Shaping a nanobody against a bacterial HNH endonuclease

The starting design is a 120-residue nanobody that sits against loops and helices of a bacterial HNH endonuclease. Every structure and outcome here comes from computation, not measurement.

Target sequence: MLNKLNAKERSYIARVKELPCSVCDAGGPSEAHHVKQHSQYTCVALCEDCHRGSFNGWHGQKRMWSVMKMDELDALNITIKRLIGN

Starting nanobody: EVQLLESGGGEVQPGGSLRLSCAASGFTFSDYFMSWYRQAPGKQREWVSVIFPDGRTVYAESVKGRFTISRDNAKNTLYLQMSSLRAEDTAVYYCARRNYDEDEPLSYSWGQGTLVTVKP

Computed backbone of the complex, before any changes:
């Protein structure tokens, strides 16, 4: 997947990684979590813990997401809102 | 209704310390992660630190090692212990609870803020 990214996709993902975590607001740099495997423009800025943490993370027990009552699309909405400057 | 009330701000010399408090009411405090933000004159409000219900903490790089966030769930109170204060830490400090709102995804409940001034 990563070896097939074009320059626009890489630039977009780099912008996402500069954002705060969409779940807990921890300042960047963030990781880019892809909501859908092949869709480079639907990625979510997450800190390591909210992304991959065993307890809090999306790929773990999702506790932080449950506390916020958020799913991936809620977090994507926040990522996009920040990218457009609001 | 959610209410947050900050206190503990004041003037301090560079290198000094302050402890901020935030009294929370109107929600089950122990269920929520709580955050500190700050806003310096003429700047946008910026995130400082967060504490999760399980006690995990995360800090902005600019304050890591100098600030400690903590909570007392029995007293519904959030704290920020600030040390090694610098001029750039001068700001109004806000405690915050992030809300869920599909129409305003960056929606927060804020306190009124408490001013911290670091003076030479």
């Amino acid at each position: 997947m990563l070896n097939k990214l074009n320059a626009k996709e890489r630039s977009y993902i780099a912008r996402v990684k500069e954002l705060p975590c969409s779940v807990c607001d921890a300042g960047g740099p963030s990781e880019a979590h892809h909501v859908k495997q092949h869709s480079q423009y639907t990625c979510v800025a997450l800190c390591e813990d909210c992304h991959r943490g065993s307890f809090n993370g999306w790929h773990g027990q999702k506790r932080m997401w449950s506390v916020m009552k958020m799913d991936e699309l809620d977090a994507l909405n926040i990522t996009i809102k920040r990218l457009i400057g609001n | 209704e959610v209410q947050l009330l900050e206190s503990g701000g004041g003037e301090v010399q560079p290198g000094g310390s302050l402890r901020l408090s935030c009294a929370a009411s109107g929600f089950t405090f122990s269920d929520y992660f709580m955050s500190w933000y700050r806003q310096a004159p003429g700047k946008q409000r910026e995130w400082v630190s967060v504490i999760f219900p399980d006690g995990r903490t995360v800090y902005a790089e600019s304050v890591k090692g100098r600030f400690t966030i903590s909570r007392d769930n029995a007293k519904n109170t959030l704290y920020l212990q600030m040390s090694s204060l610098r001029a750039e830490d001068t700001a109004v400090y806000y405690c915050a609870r992030r809300n869920y709102d599909e129409d305003e995804p960056l929606s927060y409940s804020w306190g009124q803020g408490t001013l911290v001034t670091v003076k030479p």

Numbering runs sequentially along each chain and follows no antibody scheme. The target loop from Ser22 to Gly27 meets all three binding loops (CDRs) and the framework, with its Asp25 held by the binder's Tyr37, Arg98 and Tyr108. CDR1 also rests on target Met64 and Met68, CDR2 reaches target Asp49, and CDR3 lies along the target helix from Asp74 to Arg82. Each step makes a substitution in the current lead, the best nanobody so far.

Phe33→Leu shrinks a CDR1 residue lying against target Cys24, Met64 and Met68. Should this count as a predicted gain in binding? No, it is about neutral, and Phe33 stays. Leucine keeps Cys24 and Met68 but lets go of Met64, apparently covering enough of this hydrophobic patch.

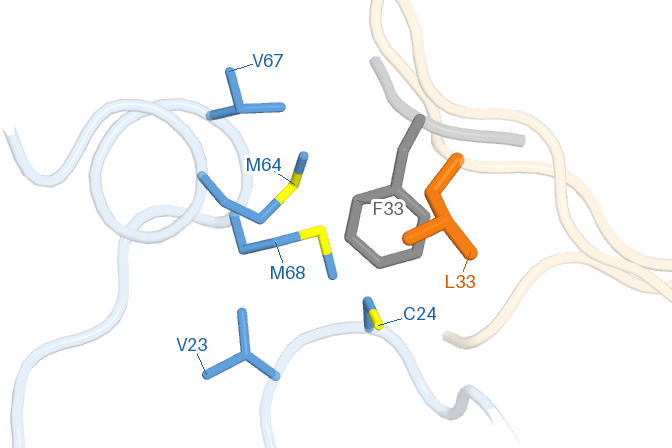
Phe33→Leu, with the old side chain gray, the new one orange, and target residues including Cys24, Met64 and Met68 blue. Here and below, any dashes link polar atoms that lie close in one sampled model; only those that persist from model to model count as bonds in the text.

Glu104→Gly removes a CDR3 side chain that only grazes target Lys81. Is the prediction a gain, a loss or a wash? A wash, so the substitution is not kept. The glycine backbone hydrogen-bonds to Lys81, and binder Phe33 and Tyr100 add contacts, but binder Pro105 leaves target Ile78 and Lys81. These changes may cancel out.

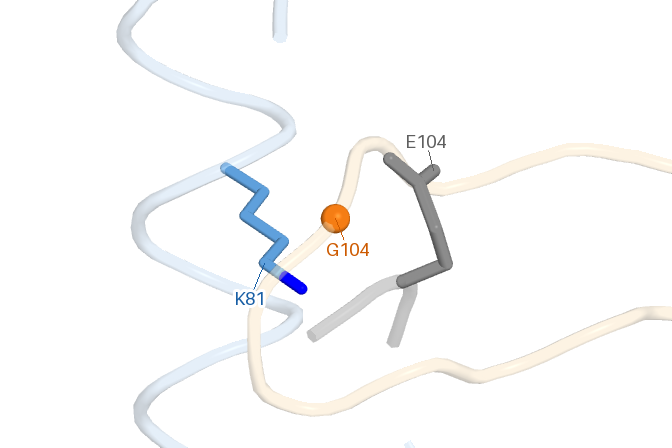
Glu104→Gly beside target Lys81.

Leu106→Trp enlarges a CDR3 residue resting on target Ile78 and Arg82. How is predicted binding affected? Negatively, and Leu106 stays. The variant has no reliable placement on the target. The bulky indole may not fit against the helix as leucine does.

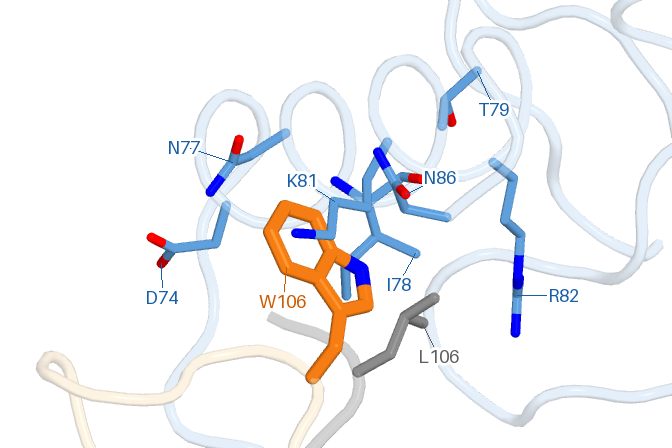
Leu106→Trp overlaid on the earlier pose, near target Ile78, Lys81 and Arg82.

Tyr100→Gly strips away a CDR3 side chain that touches and hydrogen-bonds to target Asp74. Should we expect a gain in binding? No, a loss is predicted, and Tyr100 stays. No dependable bound structure emerges. Glycine offers nothing to reach the target with and may also loosen the loop.

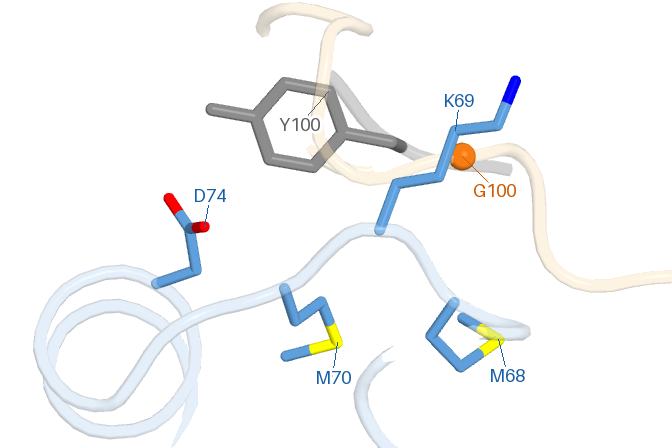
Tyr100→Gly overlaid on the earlier pose, near target Met70 and Asp74.

Leu106→Tyr puts a phenol ring where leucine meets target Ile78 and Arg82. Gain, loss or wash in the prediction? Loss, so leucine is retained. The variant's contacts are uncertain, but both aromatics tried here fare worse, suggesting that the spot suits a smaller aliphatic side chain.

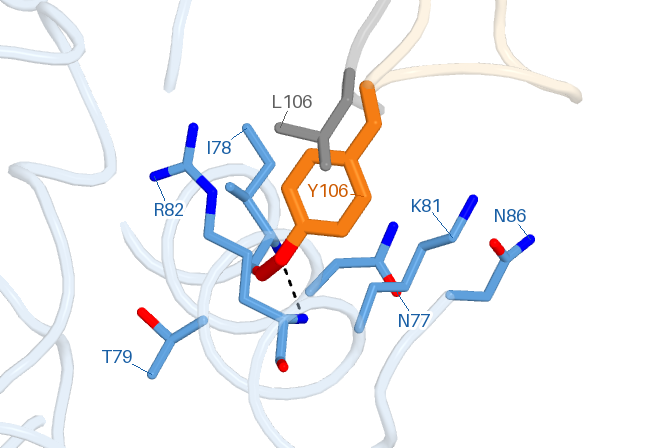
Leu106→Tyr near target Ile78, Lys81 and Arg82.

Arg98→Tyr replaces a CDR3 arginine that hydrogen-bonds to the target backbone at Ser22 and Val23, forms a salt bridge with Asp25 and touches Met68. It also sits near the like charge of target Arg82. What happens to modelled binding? It weakens, and Arg98 stays. The variant cannot be placed with confidence. Losing the charge pair and backbone bonds probably outweighs any relief from repulsion.

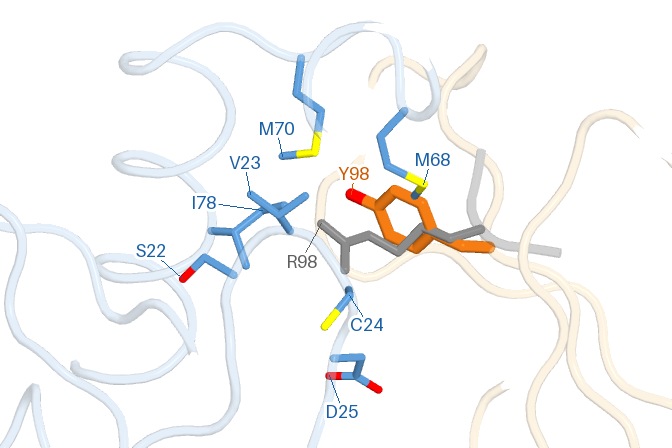
Arg98→Tyr near target Ser22, Val23, Asp25 and Met68.

Tyr108→Asn shortens a CDR3 residue that leans on target Asp25 and hydrogen-bonds to it. Is this a predicted gain-of-binding variant? No, it is expected to lose binding and is dropped. Its position on the target is unclear. Asparagine can donate hydrogen bonds, but is probably too short to make this one.

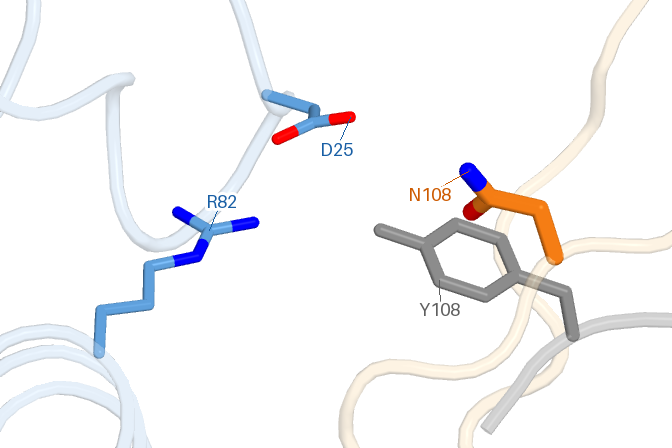
Tyr108→Asn near target Asp25 and Arg82.

Tyr100→Asn puts a small amide in place of the ring that meets target Asp74. Does it compute as a gain, a loss or a wash? A loss, leaving the current lead unchanged. There is no trustworthy structure to inspect, but together with glycine, this suggests that position 100 needs a long side chain.

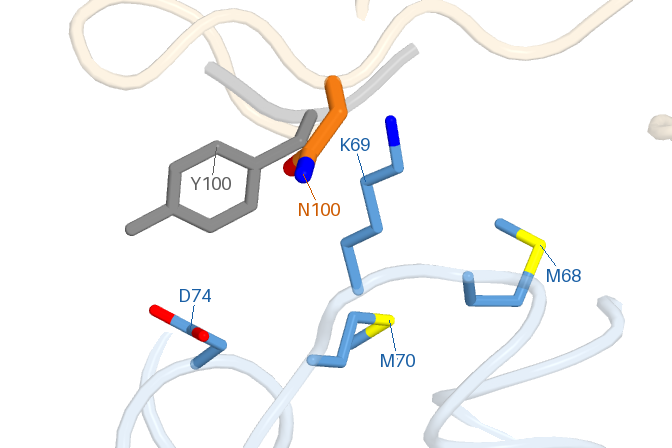
Tyr100→Asn near target Met70 and Asp74.

Arg56→Glu reverses the charge of a CDR2 residue that lies against target Asp49 in a salt bridge. How does predicted binding respond? Negatively, so Arg56 stays. The bound arrangement is uncertain, but the likely cause is that an attraction becomes a repulsion between two carboxylates.

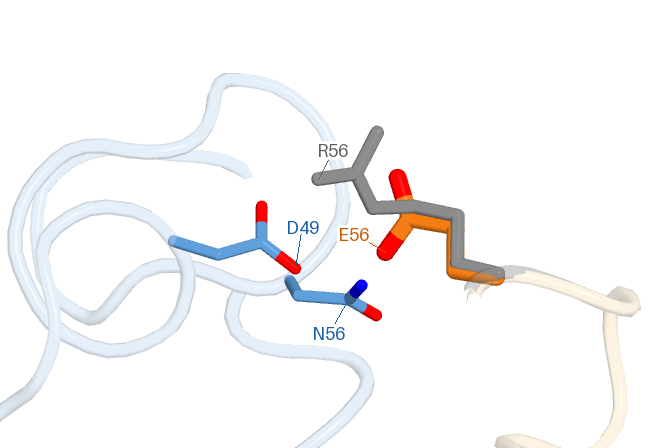
Arg56→Glu overlaid on the earlier pose, near target Asp49 and Asn56.

Val58→Tyr lengthens a CDR2 residue that touches target Ala26. Should it be considered a gain in modelled binding? Yes, a large one, and this variant becomes the current lead. Tyrosine keeps Ala26 and extends to target Asp49. Elsewhere, binder Phe52 meets target Cys50, binder Asp54 hydrogen-bonds to target Asn56, and binder Tyr100 reaches target Ile78, while binder Tyr108 loses its packing against target Asp25. The long, polar-tipped side chain seems to bridge two parts of the target and seat CDR2 more closely.

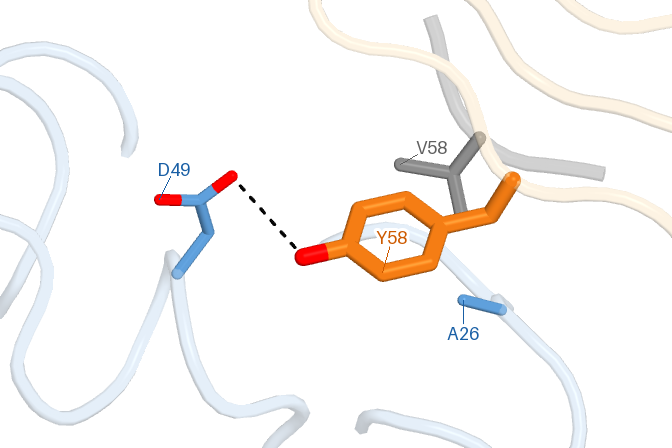
Val58→Tyr near target Ala26 and Asp49.

Leu106→Pro alters the CDR3 leucine that now contacts target Ile78, Lys81 and Arg82. Is a gain, a loss or a wash expected? A large loss, and the substitution is set aside. No convincing placement is found. Proline has less reach and restricts the backbone, so it may both shed contacts and distort the loop.

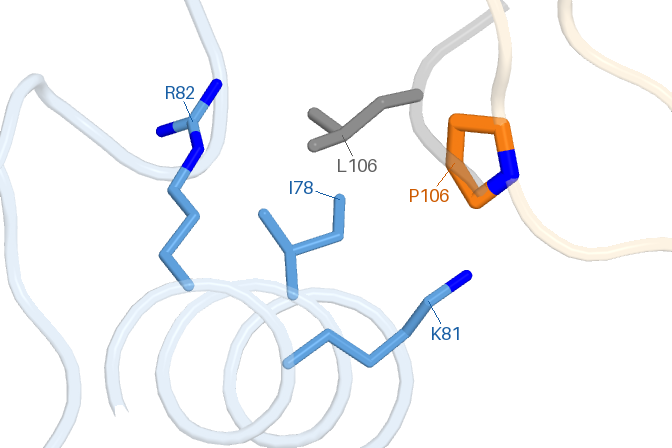
Leu106→Pro near target Ile78, Lys81 and Arg82.

Asp54→Glu adds one carbon to the CDR2 acid that hydrogen-bonds to target Asn56. How is computed binding affected? Positively, and Glu54 joins Tyr58 in the current lead. Glutamate keeps the hydrogen bond and adds a salt bridge to target Arg63, probably thanks to its extra length. Binder Arg56 also pairs with target Glu48, and binder Pro53 and Tyr58 meet target Met64 and Cys47 respectively, though binder Arg98 loses its packing against target Asp25.

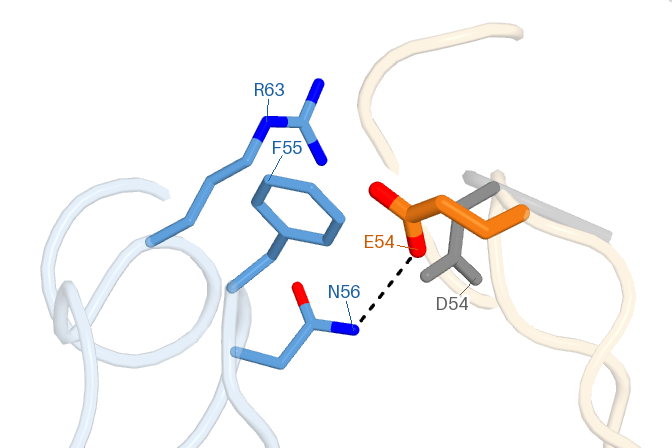
Asp54→Glu near target Phe55, Asn56 and Arg63.

Asp103→Tyr changes a CDR3 residue with no lasting hold on the target. Does it qualify as a predicted gain? No, it is about neutral and is not adopted. Tyrosine finds no steady partner either, which probably explains the result. Binder Arg98 slips off target Met68 at little apparent cost.

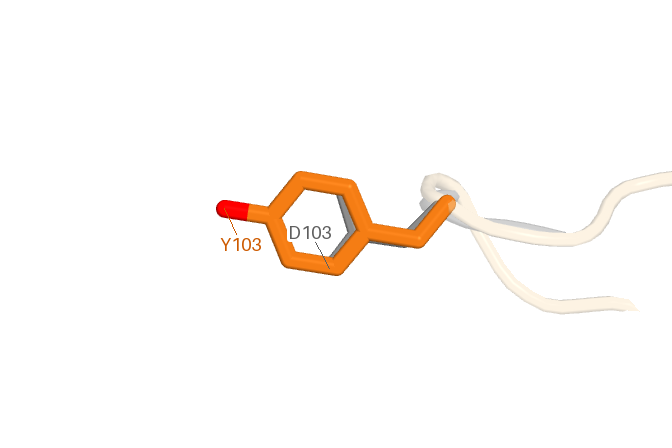
Asp103→Tyr, with no target residue near enough to draw.

Ser35→Glu brings a longer, charged side chain to a CDR1 position that just brushes target Cys24. Gain, loss or wash for modelled binding? A large loss, so Ser35 stays. The complex cannot be modelled reliably. Glutamate may crowd the target loop and repel its Asp25.

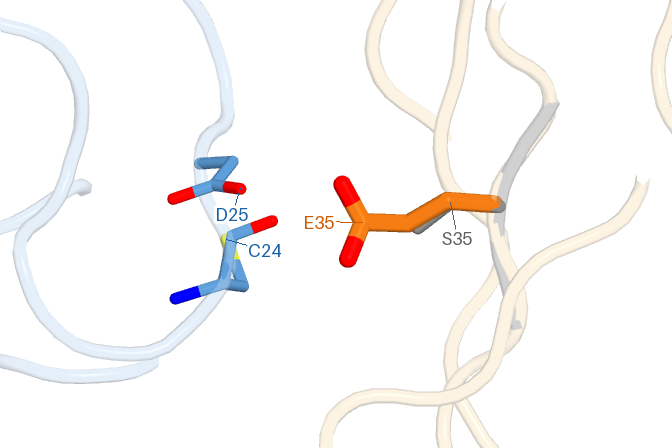
Ser35→Glu overlaid on the earlier pose, near target Cys24 and Asp25.

Tyr58→Phe removes the hydroxyl from a residue that now touches target Ala26, Cys47 and Asp49 and hydrogen-bonds to the Asp49 backbone. What is the effect on predicted binding? Strongly negative, and tyrosine remains. The ring keeps its packing partners, but the hydrogen bond is gone, and binder Glu54 ends up near the like charge of Asp49. Binder Arg98 regains its packing against target Asp25. Since only the hydroxyl was removed, it probably supplies much of tyrosine's advantage.

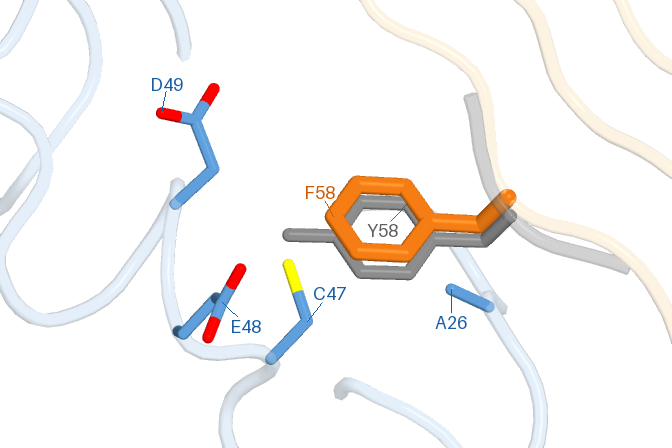
Tyr58→Phe near target Ala26, Cys47 and Asp49.

Phe52→His places a smaller, polar ring in CDR2, where phenylalanine lies against target Cys24, Asp49, Cys50 and Met64. Should this be read as a predicted gain in binding? Yes, and His52 enters the current lead. Histidine gives up Cys50, keeps the other partners and hydrogen-bonds to Asp49. Binder Val50 now touches target Ala26, while binder Pro53 and Arg98 leave target Met64 and Met68 respectively. A ring that can donate a hydrogen bond likely suits the neighboring carboxylate better than a nonpolar one.

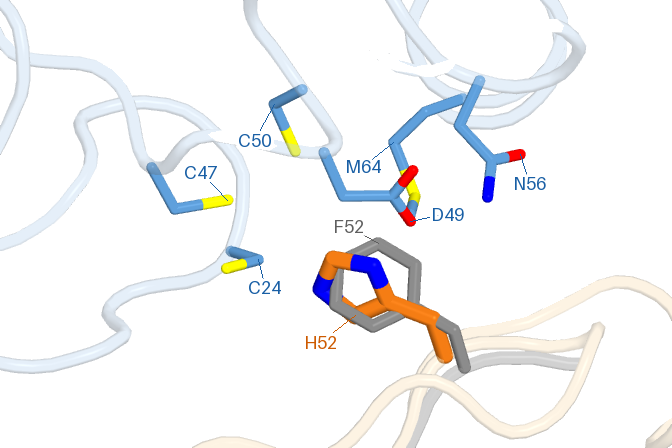
Phe52→His near target Cys24, Asp49, Cys50 and Met64.

Phe33→Ile replaces the CDR1 ring, now against target Val23, Cys24, Met64 and Met68, with a branched chain. Is the computed result a gain, a loss or a wash? A large loss, so Phe33 is kept. Isoleucine misses Met68, although binder Val50 picks up Cys24. Leucine held Met68 and was tolerated, so that contact or isoleucine's branching near the backbone may matter. The comparison is imperfect because leucine was tried in an earlier design.

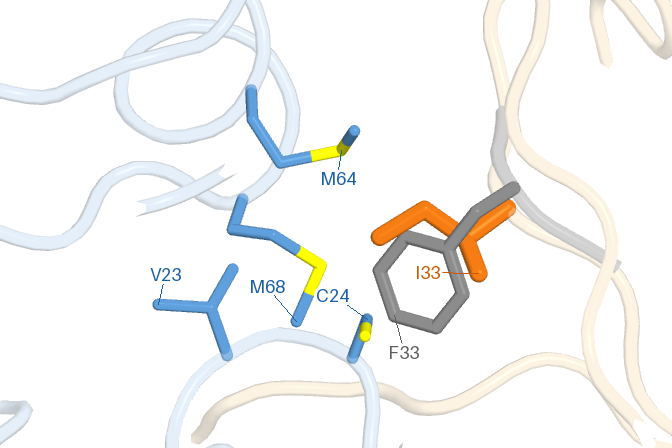
Phe33→Ile near target Val23, Cys24, Met64 and Met68.

Tyr100→Arg puts a positive charge where tyrosine contacts target Met70, Asp74 and Ile78 and hydrogen-bonds to Asp74. How is expected binding affected? It isn't, really, and Tyr100 stays. Arginine instead hydrogen-bonds to the backbone of target Val67 and lies against Met68 and the like-charged Lys69. Binder Tyr32, Arg98 and Asp101 gain contacts with target methionines, while binder Tyr37 and Trp47 lose theirs with target Asp25, and binder Pro105 leaves Ile78. This long side chain seems to trade one set of contacts for a comparable one.

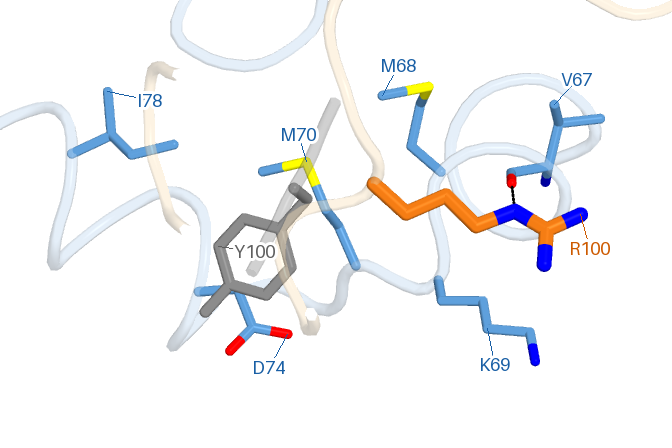
Tyr100→Arg near target Val67, Met68, Lys69 and Asp74.

The best design overall carries Val58→Tyr, Asp54→Glu and Phe52→His, all in CDR2. It is predicted to bind far better than the start, and its interface is modelled with confidence.

Final nanobody: EVQLLESGGGEVQPGGSLRLSCAASGFTFSDYFMSWYRQAPGKQREWVSVIHPEGRTYYAESVKGRFTISRDNAKNTLYLQMSSLRAEDTAVYYCARRNYDEDEPLSYSWGQGTLVTVKP

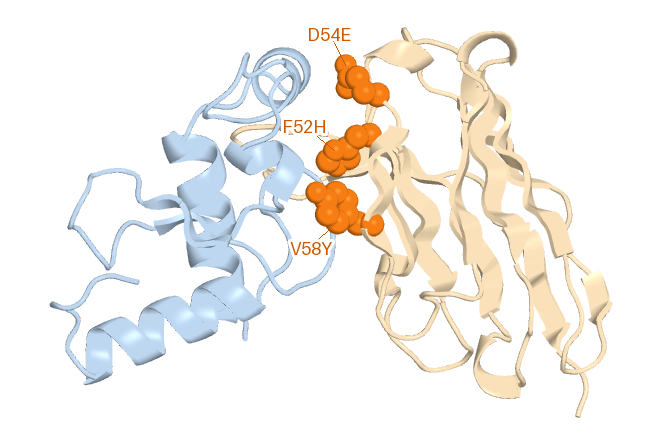
The final complex, with the target pale blue, the binder pale orange and the side chains that differ from the start as orange spheres.

The predictions favor a CDR2 that combines close packing with well-placed polar groups. Around target Asp49, that means histidine at binder position 52 and tyrosine, hydroxyl included, at 58. Glutamate at binder position 54 reaches target Asn56 and Arg63, while arginine at 56 complements the acidic target pair Glu48 and Asp49.

They also favor keeping binder Arg98 and Tyr108 on target Asp25, a hydrophobic residue at binder position 33 that reaches target Met68, and binder Leu106 against the target helix at Ile78. Binder position 100 appears to need length, with tyrosine and arginine doing similarly, while positions 103 and 104 tolerate the substitutions tried. The changes to avoid in the binder are glutamate at 35 or 56 beside the target's acids, isoleucine at 33, phenylalanine at 58, tyrosine at 98, short side chains at 100 or 108, and large aromatics or proline at 106.